# Fitting a nanobody to the helices of ClpS

The surface this nanobody covers is a mostly helical patch on ClpS, the ATP-dependent Clp protease adapter protein, here from a cyanobacterium. Methionines and valines give the patch a greasy middle, with glutamates, glutamines and a serine around it.

The target sequence is: MSTQVINKPDTKSNTKRRHDPGYKVLLHNDSYNTMEYVVQVLMETVSLSEPQAVSVMMETHQTGVGLVTTCALEHAEFYCESLKSRGLTSTIEPAE

The starting nanobody, a 112-residue VHH, is: EVQLVESGGGLVQAGGSLRLSCVASGILDSNHPLAWYRQPPGNERDWVATITVEGTFYADSVKGRFTVSRDNAKNTLYLQMNSLEPEDTATYYCWDFSRKIWGQGTLVTVSS

Folding the sequences together gives this model.
């Protein structure tokens, strides 16, 4: 089997929605949090690698908004709430 | 253990140029984000520039005048500073995001 998987290999709730581009998780600039803290939180809560986290933090700082990741709605909502719980400003929006 | 050593600071006239170096004693790889910060006399340490695998980023006050670069074969981070102004006077530090370490700093003094 590769295994695979359990008995939900192609959950239909999502069959046509598999063409769905997902949701962007956005980070917004603030003047309160240090660059180092933002990097730490991104790595801990969204599991970004350090280079990814630094790049997101830098984009956010330079442009006002950075793209953290794009994922399914439920994960995007979870990441957004986790970032907010750590004191960052985050929103989600449809990828298209 | 990695150590960072900055060099290249000194006294320079306004409008001049200076290149700073930061040599790491350990191995750096290409996805190792590094930054320059500076601390003006009597002030807090301010971010200057960052280099990542995805690109380079600059504080507004130095954009267009400073260029950050790296030579991974030499484990060295550079800061090319052009069109220097007295407000650029500071001790310049390199920062390693991965290891969370600072160098000891190199003093840049820009006189009018």

Numbering runs sequentially along each chain, with no antibody scheme. Every structure and binding effect described here is predicted by computer, not measured.

At the start, the binder's CDR1 rests P33 against target E50 and V54. In CDR2, T50 and F57 lie on target M58, and T52 hydrogen-bonds to S55. In CDR3, F97 covers target V54 and M57, while S98 hydrogen-bonds to E50. Framework W47 meets target M35, M58 and H61. Each step modifies the current lead, initially this starting design.

## Step 1: V53I

V53I, in CDR2, has a neutral predicted influence on binding. The binder's valine makes no steady contact with ClpS, and the isoleucine variant cannot be placed reliably. One extra carbon may simply add too little reach. The lead keeps V53.

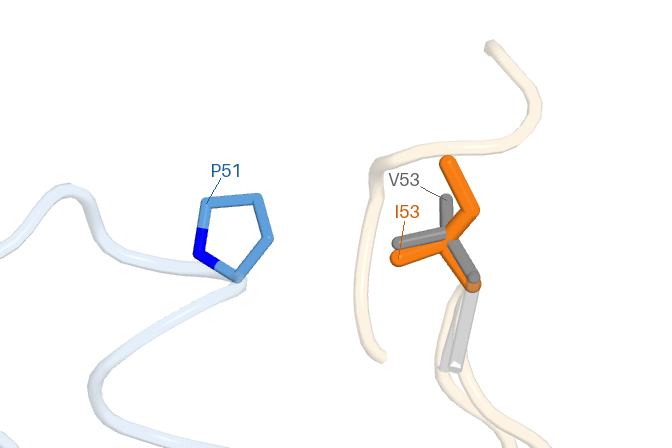
V53I near target P51, with the old side chain in gray, the new one in orange and target residues in blue. Here and below, any dashes link polar atoms that lie close in one sampled model; the discussion ignores those that don't recur across predictions.

## Step 2: F97P+S98I

The F97P+S98I variant's modelled grip is looser than before. Proline removes the ring covering target V54 and M57 and constrains the CDR3 backbone, while isoleucine lacks the hydroxyl that bonds to target E50. Either could matter, and the new pose is too uncertain to say.

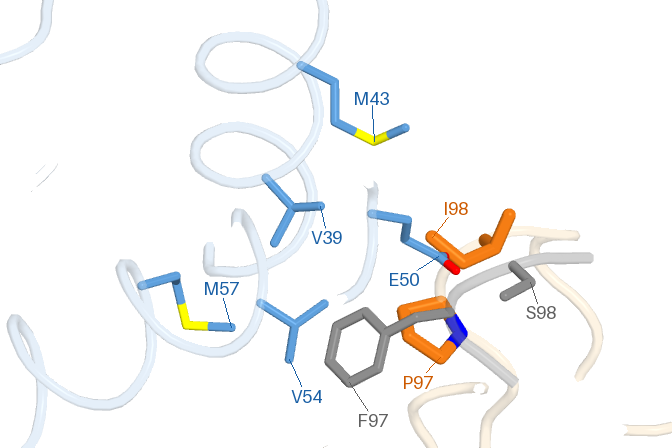
F97P+S98I laid onto the earlier pose, with target V39, E50, V54 and M57.

## Step 3: P33F+Y58W

Checked in silico, P33F+Y58W looks like a downgrade. Binder P33 sits against target E50 and V54, where phenylalanine may be too bulky. Binder Y58 bonds to target Q62 through its backbone, which tryptophan could in principle do too. No dependable pose emerges, and the two effects remain entangled.

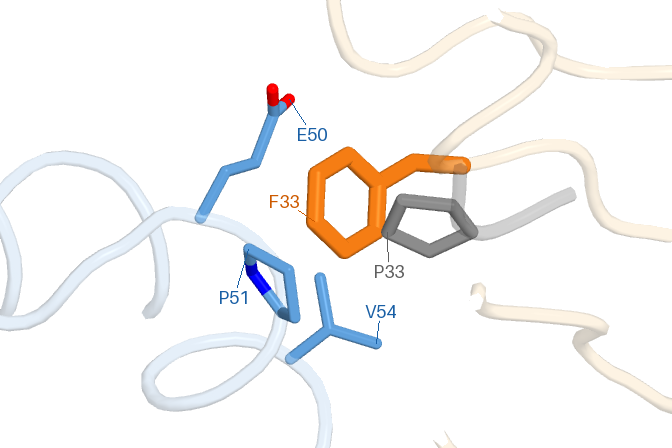
P33F beside target E50, P51 and V54.

## Step 4: F57L+S98K

F57L+S98K likely makes a looser binder than the current lead, by this prediction. Leucine is still hydrophobic but lacks the flat face that F57 lays on target M58 and Q62. Lysine trades serine's hydroxyl for a positive charge near target E50. The variant's contacts are unresolved, and this step alone cannot assign the loss.

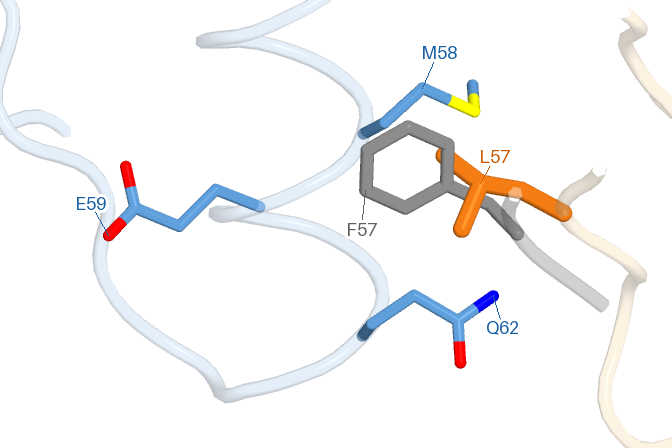
F57L with target M58, E59 and Q62.

## Step 5: P33R+S98Y

What P33R+S98Y does to computed binding is weaken it. Both replacements put large side chains where small ones meet target E50. Arginine could in theory pair with that glutamate, but crowding may outweigh any attraction. The model offers no firm placement to test that idea.

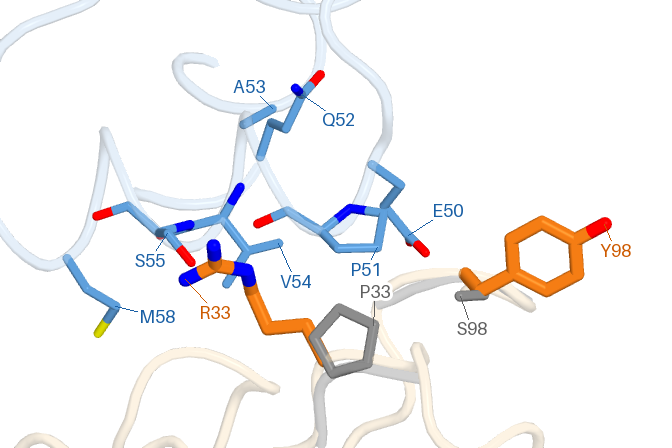
P33R+S98Y laid onto the earlier pose, with target E50, P51, V54 and S55.

## Step 6: F57E+S98D

On this prediction, F57E+S98D would make binding weaker. Glutamate replaces the ring on target M58 with a charge, and aspartate puts another acid where serine bonds to target E50. Lost packing and charge repulsion are both plausible, though the pose is unsettled.

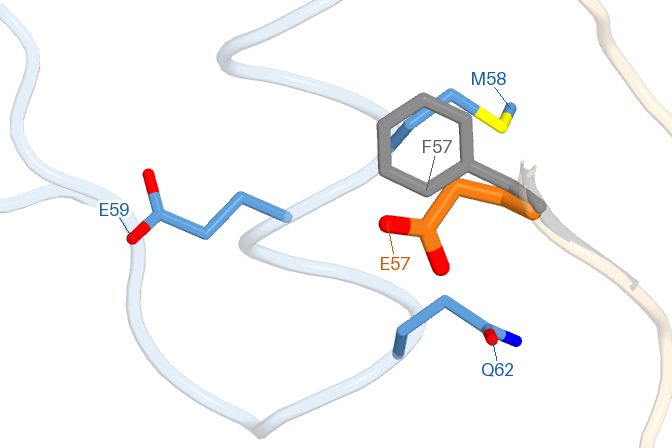
F57E laid onto the earlier pose, with target M58, E59 and Q62.

## Step 7: P33L

P33L, in CDR1, is predicted to disfavor binding. Leucine keeps the position nonpolar, yet the variant finds no convincing fit. Since this replacement comes alone, it suggests that proline's compact shape against target E50 and V54, or its stiffening of the loop, matters more than greasiness.

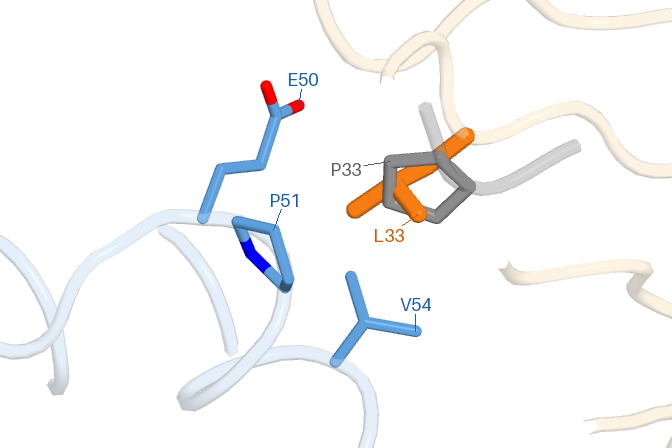
P33L beside target E50, P51 and V54.

## Step 8: P33Y+A59S

The P33Y+A59S variant's predicted grip is looser than the lead's. Binder A59 only grazes target Q62, and serine is a modest change. Tyrosine again adds bulk where P33 meets target E50 and V54. That echoes P33L, but with paired replacements and an uncertain pose, the cause stays open.

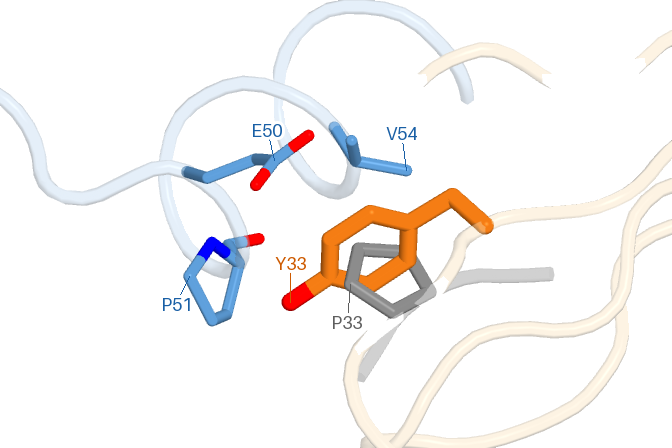
P33Y beside target E50, P51 and V54.

## Step 9: S98I

Checked in silico, S98I by itself looks like a downgrade. Serine bonds to target E50 through both backbone and side chain. Isoleucine has no hydroxyl, and its branching close to the backbone might disturb the other bond too, although no trustworthy pose shows this. The starting design is still the lead.

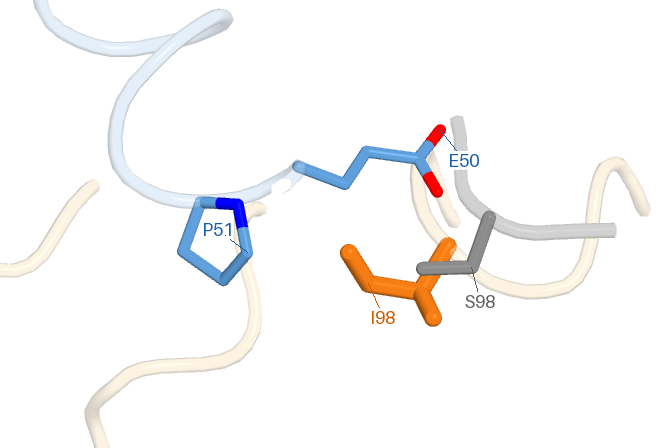
S98I next to target E50 and P51.

## Step 10: S98K

S98K is expected to make the binder neither tighter nor looser. Lysine keeps the backbone bond to target E50 and lies against that residue, without forming a salt bridge. Elsewhere, binder F97 gains contact with target V39, and binder T52 loses its bond to S55.

The hydroxyl at 98 thus seems dispensable if the backbone bond survives. This result also points to F57L as the liability in step 4. The lead retains serine.

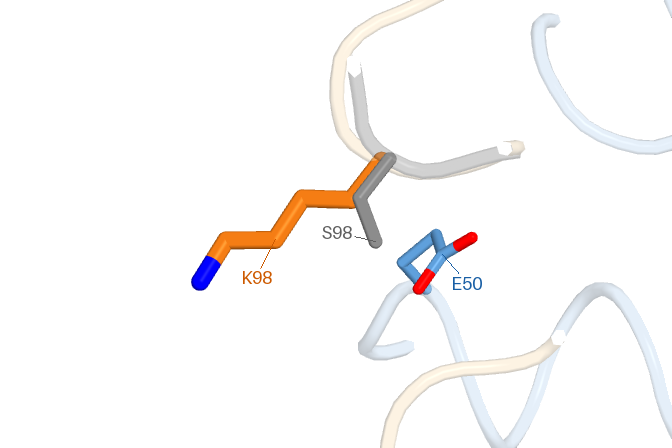
S98K against target E50.

## Step 11: F97W

What F97W does to modelled binding is strengthen it. Tryptophan preserves phenylalanine's contacts with target V54 and M57 and extends to M35, E36 and V39. Binder K100 also gains a salt bridge with target E50. The larger ring system appears to fill out a mostly hydrophobic area that phenylalanine only partly covers. This variant becomes the current lead.

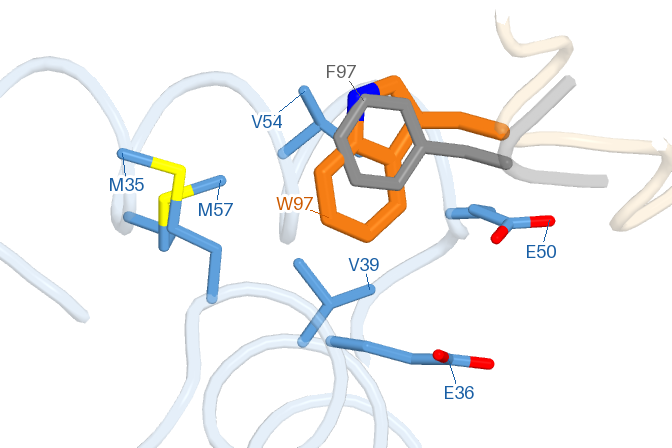
F97W among target M35, E36, V39, E50, V54 and M57.

## Step 12: T50M

On this prediction, T50M would make binding much weaker. The binder's short threonine sits against target M58, which its W47 and F57 also touch. Methionine might seem a natural partner for another methionine, but the variant has no reliable pose. There is probably too little room for it, and T50 stays.

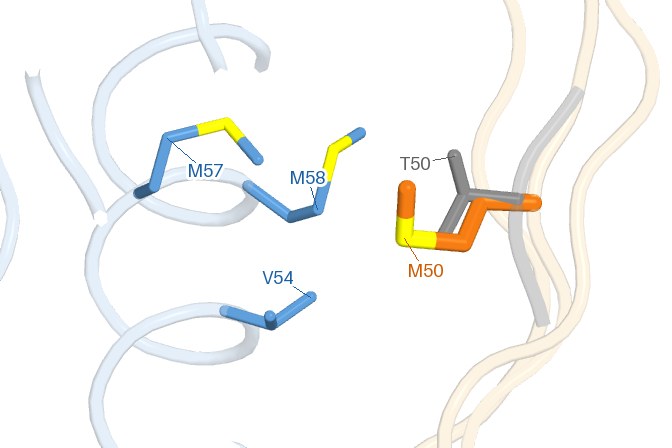
T50M facing target V54, M57 and M58.

## Step 13: N31D+V53Y

N31D+V53Y, spanning CDR1 and CDR2, is predicted to favor binding. Binder residue 31 only brushes target P51, as either asparagine or aspartate. Tyrosine at 53 settles against target P51 and Q52, where valine had no steady contact. Aromatic rings often stack well on proline, which offers a plausible explanation, though the pair is tested together. Both replacements enter the lead.

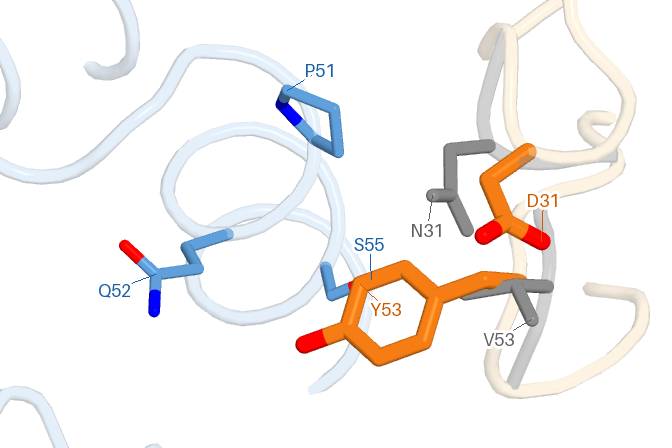
V53Y+N31D with target P51, Q52 and S55.

## Step 14: T50Y+S98K

The T50Y+S98K variant's computed grip is far looser than before. Binder Y50 touches target V54 as well as M58, while K98 gives up serine's bond and hardly reaches target E50. Binder W47 gains a hydrogen bond to target H61, and W97 both contacts and bonds to E50.

Those added contacts do not explain the loss. S98K was neutral on an earlier lead and T50M fared badly, so crowding at binder position 50 is the likelier cause. Neither replacement is kept.

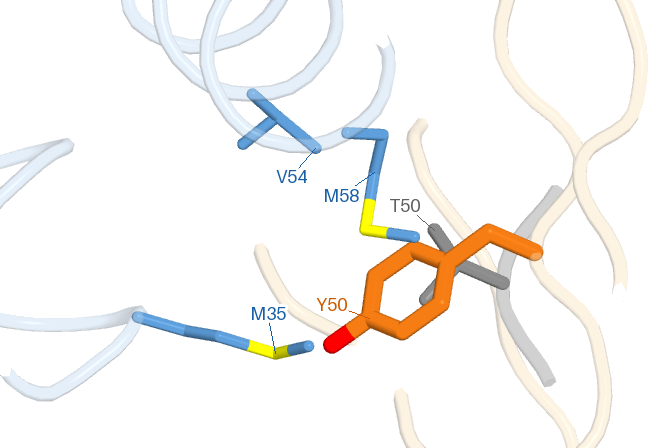
T50Y with target M35, V54 and M58.

## Step 15: Y58S

Checked in silico, Y58S looks like a wash. This CDR2 residue bonds to target Q62 through its backbone, and serine does so just as tyrosine does. The ring seems to contribute little to the interface. With nothing gained, Y58 remains.

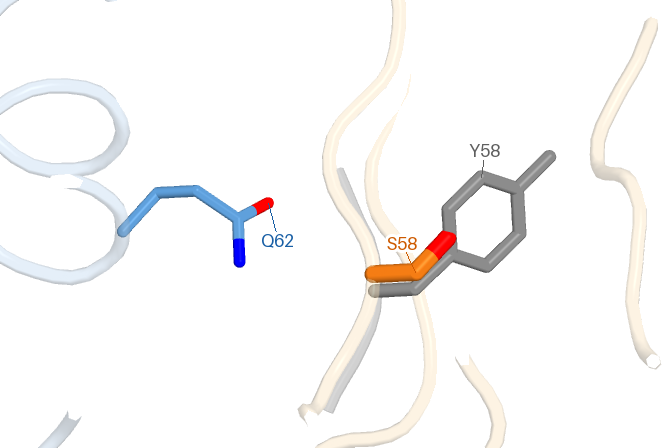
Y58S beside target Q62.

## Step 16: T52A

T52A likely makes a looser binder than the current lead in the model. Threonine presses against target S55 and hydrogen-bonds to it, whereas alanine only skims V54 and S55. The replacement removes both bulk and a hydroxyl, so this step cannot tell which is missed. The lead is unchanged.

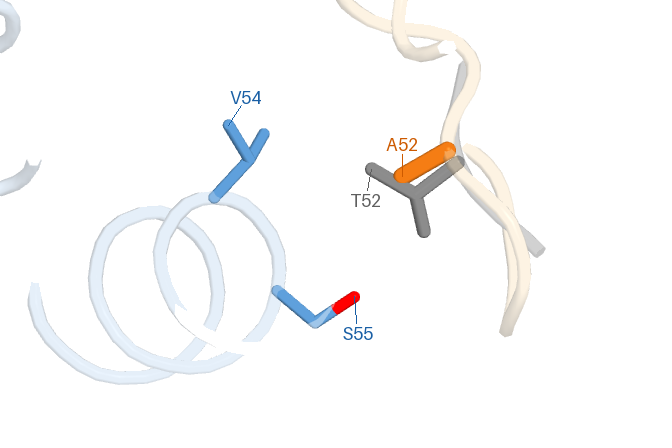
T52A opposite target V54 and S55.

## Step 17: T56L

What T56L does to predicted binding is leave it as is. Both side chains make only glancing contact with target Q62. At this edge of CDR2, extra hydrophobic surface apparently has nothing to bury itself against, and the lead keeps threonine.

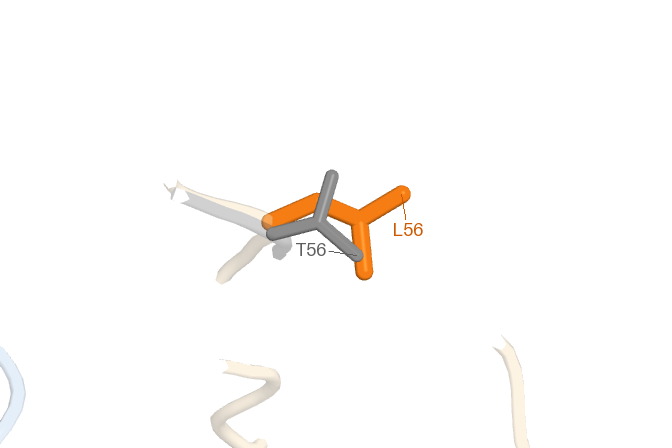
T56L, with no target residue close enough to be drawn.

## Step 18: Y53D

On this prediction, Y53D would make binding weaker. Aspartate loses tyrosine's packing against target P51 and Q52, keeping only a faint touch on P51. Binder T52 gains contact with target V54, evidently not enough to compensate. This supports a real role for the ring added in step 13, so Y53 stays.

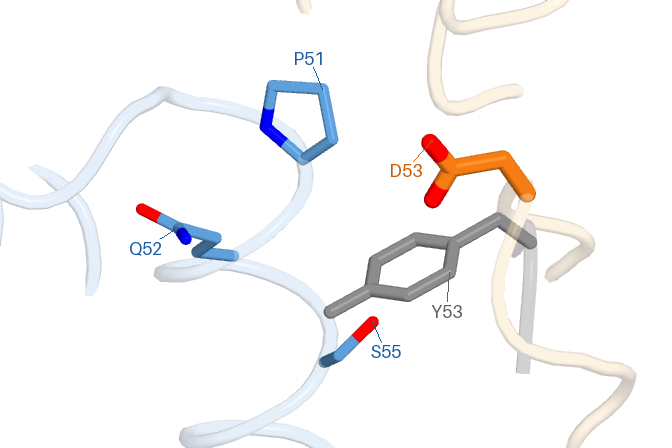
Y53D near target P51, Q52 and S55.

## Step 19: T52V

T52V, in CDR2, favors binding in the calculation. Valine has nearly threonine's shape, with a methyl in place of the hydroxyl. It gives up the hydrogen bond to target S55 but nestles against P51, V54 and S55. Read alongside T52A, this suggests that filling the space matters more than the polar bond. The replacement is carried forward.

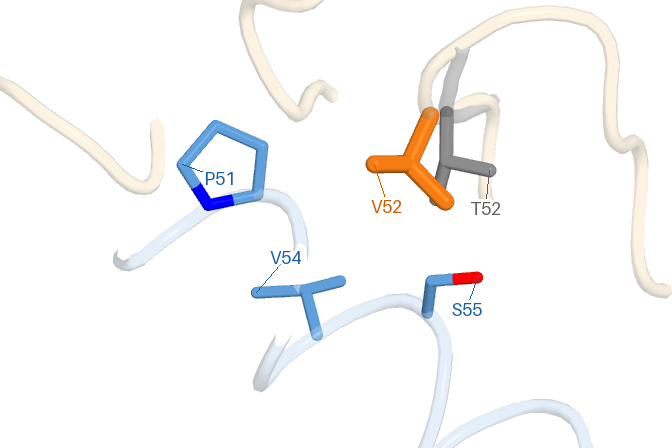
T52V against target P51, V54 and S55.

## The resulting design

The best design overall is N31D+T52V+Y53+W97 in its changed positions, reached through F97W, N31D+V53Y and T52V. It is predicted to bind far better than the start, and its interface is modelled with confidence. In that model, binder D31 rests on target P51, and Y53 also touches S55 and hydrogen-bonds to the backbone of Q52.

Its sequence is: EVQLVESGGGLVQAGGSLRLSCVASGILDSDHPLAWYRQPPGNERDWVATIVYEGTFYADSVKGRFTVSRDNAKNTLYLQMNSLEPEDTATYYCWDWSRKIWGQGTLVTVSS

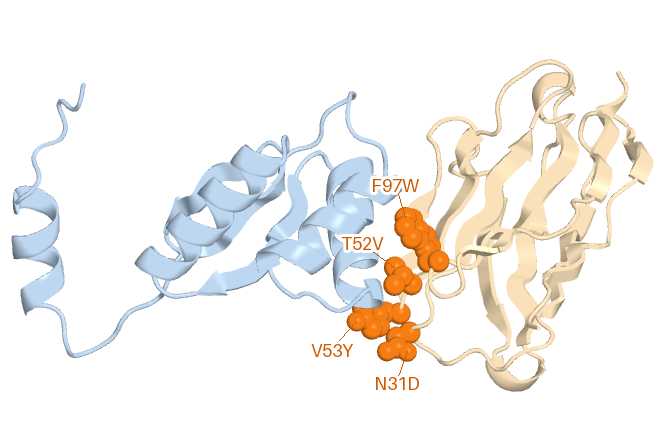
The final complex, with ClpS in pale blue, the nanobody in pale orange and side chains that differ from the start as orange spheres.

## What this target wants from a binder

The predictions favor large aromatics where ClpS has surface left to cover: tryptophan at binder position 97, across target M35, E36, V39, V54 and M57, and tyrosine at 53, on P51 and Q52. At 52 they favor valine's compact, branched, nonpolar shape.

Around target M58, they favor keeping small T50 and aromatic F57, alongside the untested W47. Proline remains the preferred residue at 33. Target E50 is met by the backbone and hydroxyl of binder S98 and the charge of K100, though lysine at 98 was tolerated on its own. Binder position 58 works through its backbone, and neither it nor 56 responded much to the single replacements tried.

The changes to avoid, by these predictions, are added bulk at binder positions 33 and 50, isoleucine at 98, loss of the ring at 53 or 57, and shrinking 52 to alanine.